Our target is the bacterial probable endolytic peptidoglycan transglycosylase RlpA.

Here is its sequence: MPQNQSAQQGASTKPEQPGTVLRGKASYYGDEFHGRKTANGEIYDRSKISAAHKTLPFGTIVRVRNLNNNKEIIVRINDRGPFVAGRVIDLSYAAARELDMLRDGVVDVEVTVLE

And here is the starting nanobody, numbered sequentially along the chain: QVQLQESGGGLVQAGGSLRLSCAASGRTSSIDGVGWFRQAPGKEREFVATINLDGDSTYYTDSVKGRFTISRDNAKNTVYLQMNSLKPDDTAVYYCAAEERVTTTSIRYSAYGYWGQGTQVTVSS

Predicted structure:
């Protein structure tokens, strides 16, 4: 199989290899978080595509698939959490809108590490 | 404004126990949750445990499950981290952090708006 080389990110640590698949639930940031500092020091912007994950290195690029409708988005990890059992990723508002999950609130997802 | 003060850190031999305290003062009614984080030299600050103050639900990072217990004392505005079976790898500065009252149920690093100054825990072999 051909190697996927489209999204290489240099992070300080590498706990997961490209192609790794994680499953769990996703939610998204509420509006009150707009303008707050994320764990990597960036400012959360509800209009930008970003995400939080418990352990993936900052800058990791992942594909998130909403298992209810099969829509996908590519996001970059810039925050830590959600610190809740069963939740694998929290998405920016813009990312959640692209996945058509705003009305659902919490959806089952498949997260694939790309680079 | 909310102020957080950690205490209970110190030097302990491997296998031993410590209990950390996080005392909150000021406008504490604005706090929905308290978490513990830790940072070893040269490492990223990492999540340890959190407790929701409204329903007492808890969550732990995998490396501390079964060894650490987060709890609270309603009357004293204090959250505790009981650390048992300590290992040298648990050596770090431990910080408590408080989540501001928000309308969502999401618990992330960005939800913690108040931080203590930290207490050192050193586990010797």
């Amino acid at each position: 199989m051909p190697q996927n080389q489209s999204a290489q990110q240099g992070a300080s640590t590498k706990p997961e290899q490209p192609g790794t698949v994680l499953r769990g639930k996703a939610s998204y940031y509420g509006d009150e978080f707009h303008g707050r500092k994320t764990a990597n020091g960036e400012i959360y912007d509800r209009s930008k595509i970003s995400a939080a994950h418990k352990t993936l290195p900052f800058g990791t690029i992942v594909r998130v698939r909403n298992l209810n409708n099969n829509k996908e988005i590519i996001v970059r990890i810039n925050d830590r959490g959600p610190f809740v059992a069963g939740r694998v990723i929290d998405l920016s508002y813009a990312a959640a809108r692209e996945l058509d999950m705003l009305r659902d609130g919490v959806v089952d997802v498949e997260v694939t590490v790309l680079e | 404004q909310v102020q957080l003060q950690e205490s209970g850190g110190g030097l302990v031999q491997a296998g031993g126990s410590l209990r950390l305290s996080c005392a909150a003062s000021g406008r504490t009614s604005s706090i929905d949750g308290v978490g513990w984080f830790r940072q070893a030299p040269g490492k990223e600050r990492e999540f340890v445990a959190t407790i929701n103050l409204d329903g007492d639900s808890t969550y732990y990072t995998d490396s501390v499950k079964g060894r650490f217990t987060i709890s609270r004392d309603n009357a004293k505005n204090t959250v505790y981290l009981q650390m048992n079976s300590l290992k040298p790898d648990d050596t770090a500065v431990y910080y408590c952090a408080a989540e501001e009252r928000v309308t969502t149920t999401s618990i992330r690093y960005s939800a913690y708006g108040y931080w203590g100054q930290g207490t050192q825990v050193t586990v010797s072999s």

Every structure and every effect on binding that we discuss is a computed prediction, not a measurement.

## Mutant 1: D32Y

We begin in the binder's CDR1, where D32Y is predicted to make it bind about as well as before. Neither aspartate nor tyrosine keeps a steady hold on the target here, so the new ring seems to have no partner. Over in CDR3, V102 leaves target F33, and the backbone of T103 loses its hydrogen bond to target E32, apparently at little net cost. The starting design remains our best so far, the incumbent.

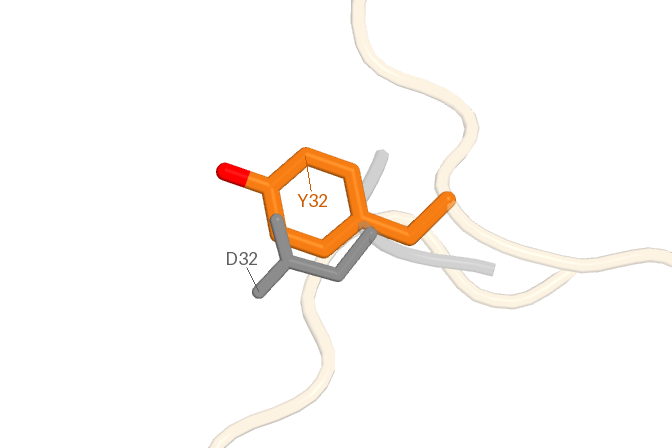
D32Y, with the old side chain gray and the new one orange; target residues, blue in the close-ups, are too distant to appear here. These views use one predicted model apiece and draw its polar contacts as dashes; the text goes by what most predictions agree on, which may be fewer bonds.

## Mutant 2: R108N

For R108N, in CDR3, the computed verdict is a large gain in affinity. The arginine lies against target Y29 and F33 and forms a salt bridge with target D90. Asparagine stays against Y29 and meets D90 with a neutral hydrogen bond. Nearby, binder S110 gains contact with target F33 and a hydrogen bond to the backbone of target K37.

Why would giving up a salt bridge help? Plausibly, arginine is bulky for this site, while a compact amide satisfies the carboxylate and lets the neighbouring loop settle. We carry R108N forward.

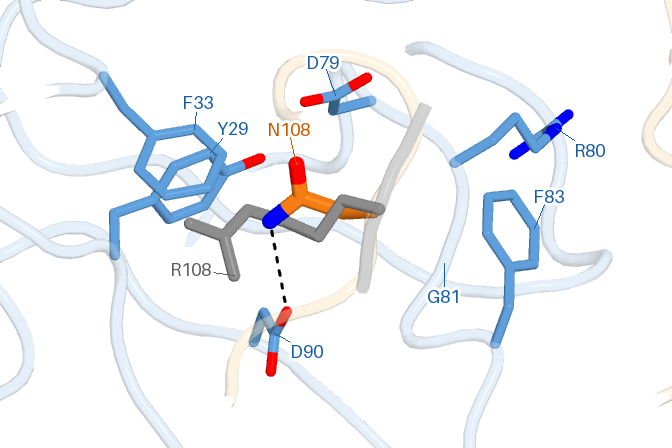
R108N among target Y29, F33, F83 and D90.

## Mutant 3: Y109A

The Y109A mutant, one step along CDR3, is expected to bind far more weakly than the incumbent. The tyrosine rests against target T38, A39 and R80, and its backbone hydrogen-bonds to that of R80. With alanine, the binder cannot be placed reliably, so we have no new contacts to read. Alanine could in principle make the same backbone bond, which suggests that the ring is the important loss. We keep the tyrosine.

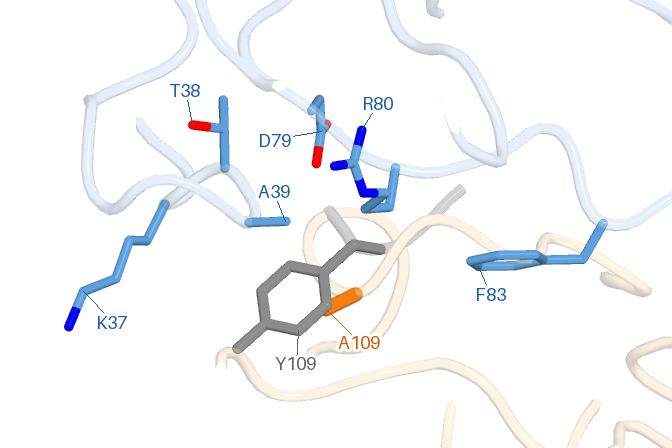
Y109A laid onto the earlier design's pose, beside target T38, A39 and R80.

## Mutant 4: G55D and T105G

Next we pair G55D in CDR2 with T105G in CDR3, and together they seem to help predicted binding. Position 55 has no lasting contact before or after. At 105, glycine gives up the threonine's side-chain hydrogen bond to target R87 but keeps the one from its backbone. Binder T104 gains a hydrogen bond to the backbone of target Y28, while binder E100 loses its salt bridge to target R36.

Glycine may let the loop turn more comfortably, but we cannot divide the credit between these mutations. Both join the incumbent.

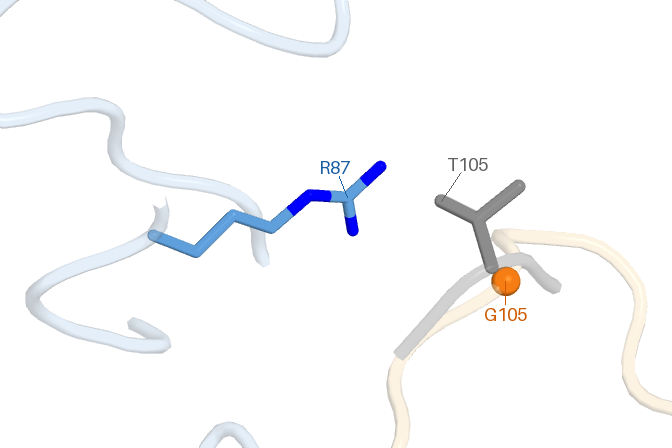
T105G beside target R87.

## Mutant 5: V102D and N108H

Basically, V102D with N108H pushes modelled binding sharply downward. Aspartate at 102 still touches target E32 and F33, as valine does, but brings a negative charge close to the glutamate. Histidine at 108 sits against target Y29, F33 and D90 without the asparagine's hydrogen bond to D90. Between these CDR3 positions, binder T103, T104 and G105 lose hydrogen bonds to target E32, Y28 and R87, respectively. Charge repulsion and a poorer polar fit could both contribute, and we keep neither mutation.

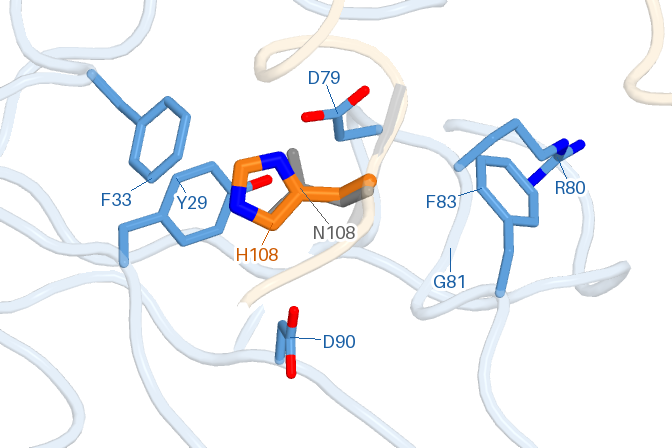
N108H among target Y29, F33, F83 and D90.

## Mutant 6: V34M and E100D

V34M in CDR1 and E100D in CDR3 are predicted to make the nanobody bind better. Position 34 stays out of steady contact with the target. At 100, the incumbent's glutamate has no regular partner, whereas the aspartate residue hydrogen-bonds through its backbone to target R36. The backbone of binder R101 now does so too. In exchange, binder A111 loses its backbone bond to R36, and binder T104 its bond to target Y28.

The shorter acid may help this stretch present its backbone to the arginine, or methionine may support the loop from within. Both mutations go forward.

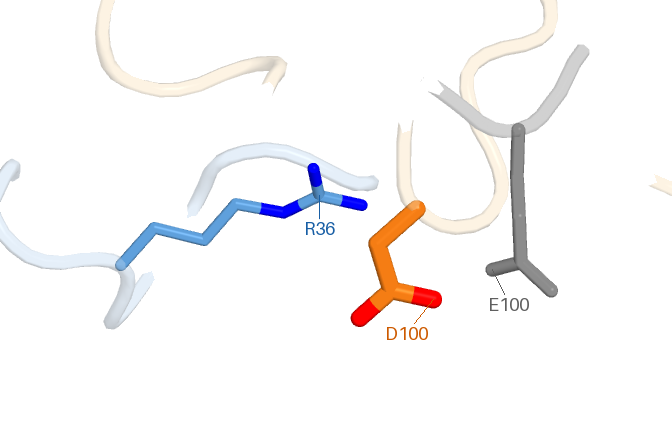
E100D next to target R36.

## Mutant 7: D32Y and V102R

For D32Y combined with V102R, the calculation gives a loss in affinity. Binder position 32 again finds no partner. At 102, valine leans on target F33, while arginine only grazes target E32. Binder D100 and R101 lose their backbone bonds to target R36, as does T103 to target E32.

New contacts do appear, including a salt bridge from binder D100 to R36, but they apparently fail to compensate. Since D32Y looks neutral in the starting design, suspicion falls on the arginine. The incumbent stands.

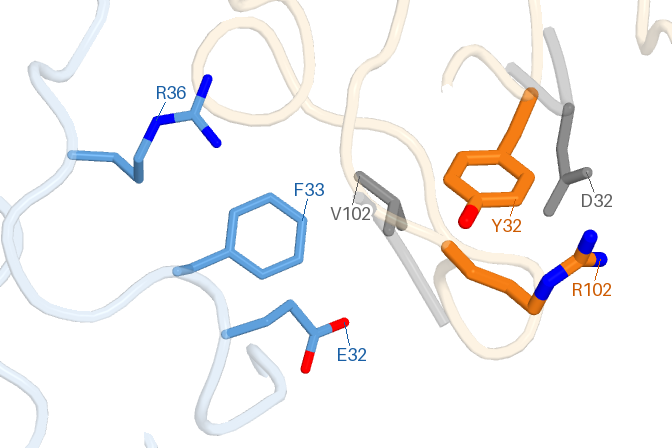
V102R and D32Y, with target E32, F33 and R36.

## Mutant 8: D100T and I107W

With D100T and I107W, both in CDR3, we expect weaker binding than the incumbent's. Threonine hydrogen-bonds to target R36 through its side chain, but the backbone bonds from binder positions 100 and 101 disappear. Isoleucine 107 nestles against target F83 and V84; tryptophan keeps the V84 contact and the backbone pairing with F83, yet no longer packs against F83. Binder S106 also loses its bond to target S27.

So a larger hydrophobic residue need not pack better, although either mutation could explain the result. Neither is retained.

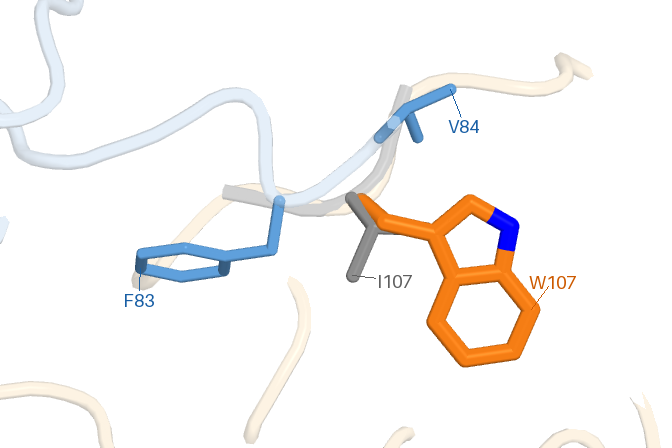
I107W beside target F83 and V84.

## Mutant 9: V102R

Now take V102R by itself: it seems to hurt predicted binding. Here the arginine keeps the valine's contact with target F33 and also reaches target E32, though without a salt bridge. Once again, binder D100 and R101 lose their backbone bonds to target R36, and D100 forms a salt bridge with it instead. Binder S106 trades its bond to the backbone of target Y28 for one to target D90.

This time we can assign the loss to V102R. A compact, uncharged residue probably preserves the loop's fit better, so valine stays.

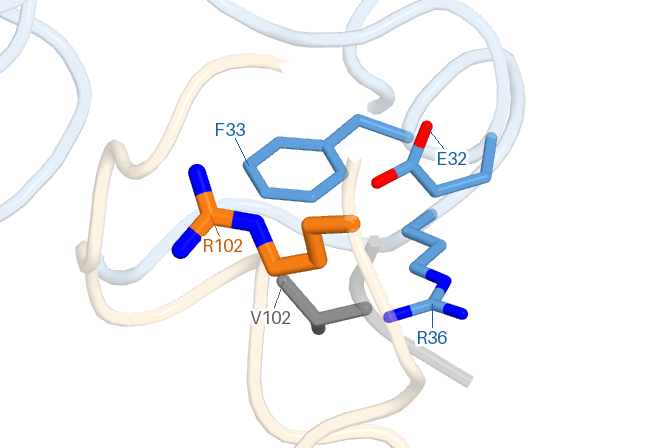
V102R with target E32, F33 and R36.

## Mutant 10: S106D and I107M

Put simply, S106D with I107M drives computed binding a long way down. In the incumbent's CDR3, S106 hydrogen-bonds to target S27 and the backbone of Y28, and touches F33. Aspartate swaps these for a salbridge-forming position beside target R87, which also puts it near the like charge of target D90. Methionine at 107 keeps the backbone pairing with target F83 but loses the packing against F83 and V84. The bonds from binder D100 and R101 to target R36 go too.

Repulsion and lost packing may together outweigh the new ion pair. We leave both mutations behind.

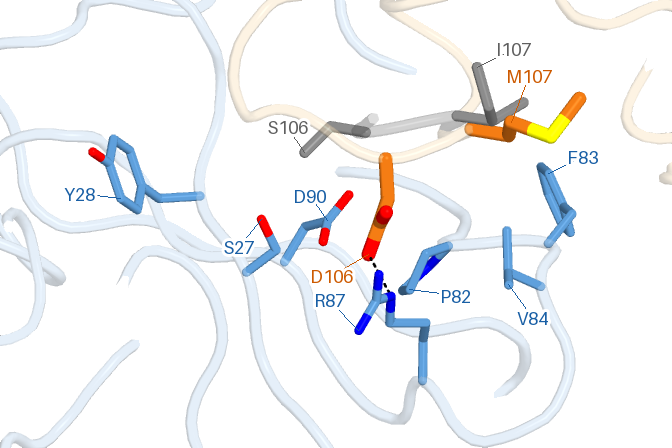
S106D and I107M, with target S27, Y28, F83, V84, R87 and D90.

## Mutant 11: D100E and N108V

D100E and N108V are predicted to make the nanobody bind far worse. Back as glutamate, position 100 loses its hold on target R36. Valine at 108 has no polar side-chain group to offer target D90, and it leaves target Y29 and F33 for Y28 as the whole binder shifts. Binder R101 and S110 lose backbone bonds to R36, and S106 lets go of target S27.

Losing the amide is a plausible cause, though the pair does not isolate it. The incumbent is unchanged.

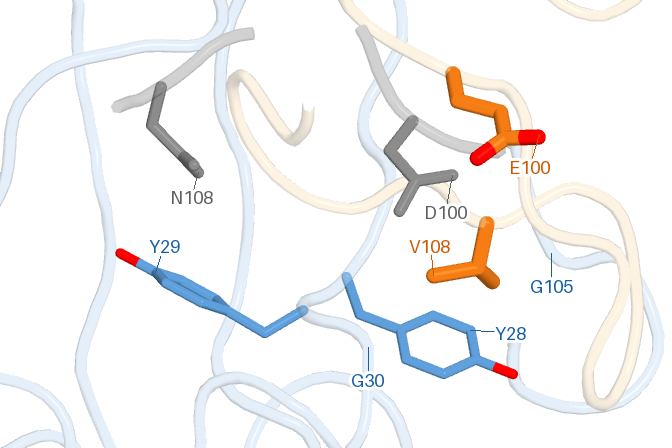
N108V and D100E, with the old binder laid onto the new pose near target Y28, Y29 and G30.

## Mutant 12: R101K

For R101K in CDR3, the prediction is a loss in affinity. The arginine residue bonds to target R36 through its backbone, while lysine makes no persistent contact. Binder D100 switches from a backbone bond to a salt bridge with R36, and binder S106 leaves target S27 and Y28 for D90.

The charge is conserved and lysine has the same backbone, so the contacts do not directly explain the preference. Perhaps the arginine side chain helps shape the loop. We keep R101.

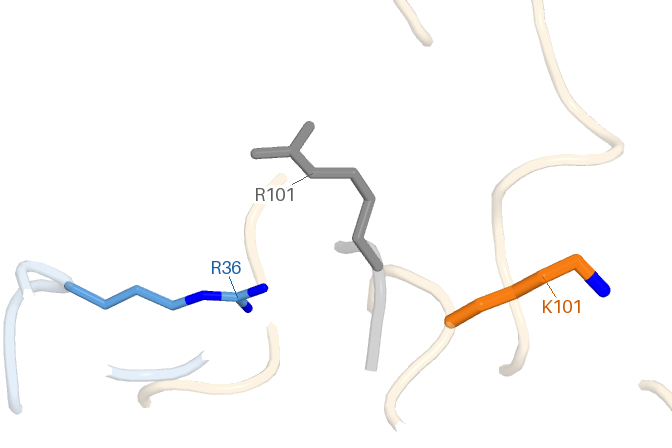
R101K near target R36.

## Mutant 13: D100R and N108H

The mutant carrying D100R and N108H is expected to show much weaker binding than the incumbent. Arginine at 100 puts a positive charge beside target R36, and the backbone bonds from binder positions 100 and 101 are lost. Histidine again touches target Y29, F33 and D90 without hydrogen-bonding to D90, while binder S110 comes away from F33.

Notice that both histidine mutants also bring like charges together, so we cannot say how much histidine alone costs. Neither mutation goes forward.

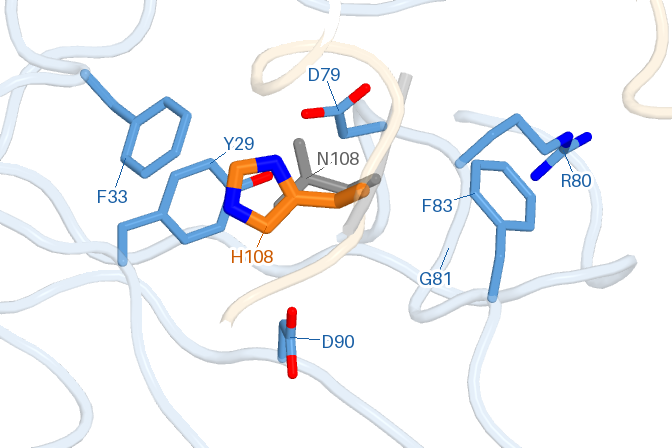
N108H in this mutant, surrounded by target Y29, F33, F83 and D90.

## Mutant 14: S110N

S110N, further along CDR3, appears to hurt modelled binding badly. The serine is well connected: it touches target F33, bonds through its backbone to target R36, and hydrogen-bonds to target D79 and the backbone of K37. Asparagine touches target Y29 and F33 and bonds to the backbones of R36 and K37, but misses D79. The binder moves, and its D100 and R101 lose their bonds to R36.

We can infer a snug polar site that takes a larger group only by displacing the loop. Serine stays.

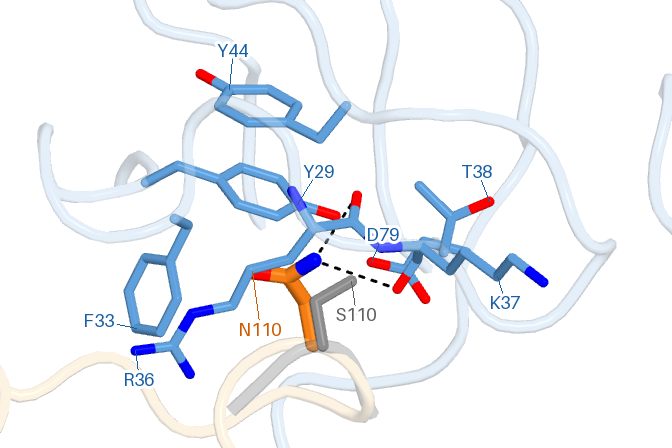
S110N among target Y29, F33, R36, K37 and D79.

## Mutant 15: S110G

What about S110G? Basically, it sends predicted binding steeply downward. Glycine maintains none of the serine's contacts, and the binder again changes position. Its D100 and R101 release target R36, and V102 comes off target F33.

Being small is evidently not enough. Taken with the asparagine, this suggests that the site favors a hydroxyl at just the reach serine provides. We keep the incumbent.

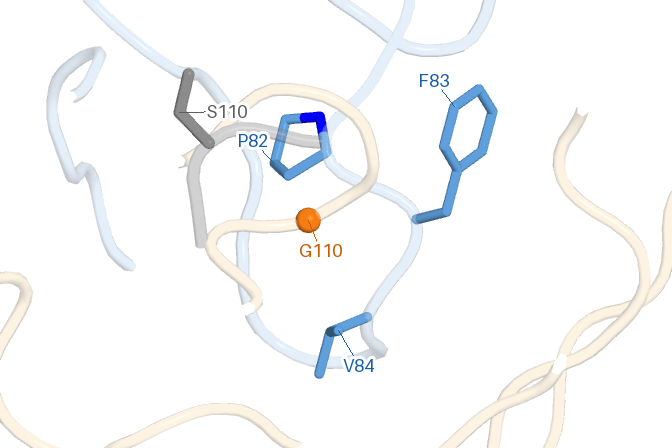
S110G, with the old binder laid onto the new pose and target P82, F83 and V84 drawn.

## Mutant 16: S106G and N108S

Together, S106G and N108S are computed to make the nanobody bind much worse. Glycine at 106 reaches target S27 through its backbone but gives up the serine's contacts with target Y28 and F33. Serine at 108 still hydrogen-bonds to target D90, but lacks the asparagine's packing against Y29 and F33. Binder D100 and R101 again lose their backbone bonds to target R36, with a D100 salt bridge appearing instead.

Keeping the D90 bond does not rescue this pair, perhaps because the loop must also fill the space beside the aromatic rings. We adopt neither mutation.

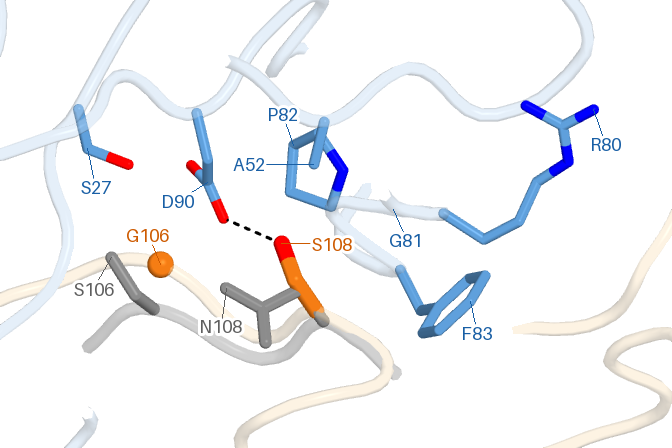
N108S and S106G, with target S27, R80, F83 and D90.

## Mutant 17: Y59G and A111Q

For Y59G in CDR2 with A111Q in CDR3, we get a large predicted loss in affinity. In the incumbent, Y59 lies across target K54, F83, V84 and A85, and A111 tucks against target F33. The mutant yields no trustworthy bound arrangement, so any explanation is tentative. Glycine removes a broad packing surface and glutamine may crowd a small space; either could be enough. Both are set aside.

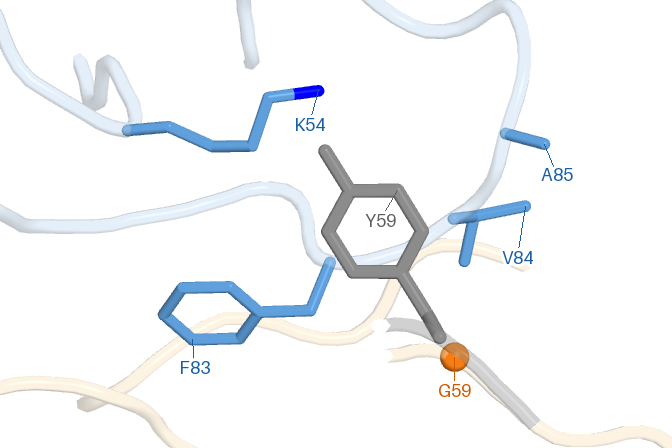
Y59G with target K54, F83, V84 and A85.

## What this target wants

Our best design is mutant 6, which carries V34M, G55D, E100D, T105G and N108 in place of R108. It is predicted to bind far better than the starting nanobody, and its interface is modelled with confidence.

Here is its sequence: QVQLQESGGGLVQAGGSLRLSCAASGRTSSIDGMGWFRQAPGKEREFVATINLDDDSTYYTDSVKGRFTISRDNAKNTVYLQMNSLKPDDTAVYYCAAEDRVTTGSINYSAYGYWGQGTQVTVSS

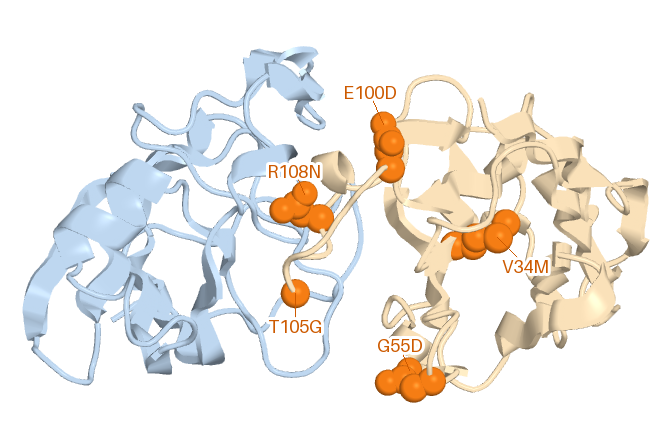
The final complex, with the target pale blue, the binder pale orange and the side chains that differ from the start as orange spheres.

The predictions favor a CDR3 that fits closely through compact polar side chains. The clearest case is asparagine at 108, which bonds to target D90 while touching Y29 and F33. Serine suits 110, facing target K37 and D79. With less direct evidence, serine also suits 106, facing target S27 and Y28.

Around these, the predictions favor keeping the aromatic and hydrophobic surfaces. Binder Y109 covers target T38, A39 and R80, while the small V102 and A111 meet target F33. Binder F37, F47, Y59, I107 and Y112 gather around target F83, although none of that group is tested alone.

They also favor D100 and R101 presenting their backbones to target R36, and glycine at 105 beside target R87. Remember that E100D and T105G share their credit with V34M and G55D, which make no steady target contact.

What they discourage is placing like charges near target E32, R36 or D90, putting a charged residue at binder position 102, resizing S110, or stripping away the ring of Y109. And a salt bridge is no guarantee of better predicted binding: against this target, the fit of the whole loop appears to matter more.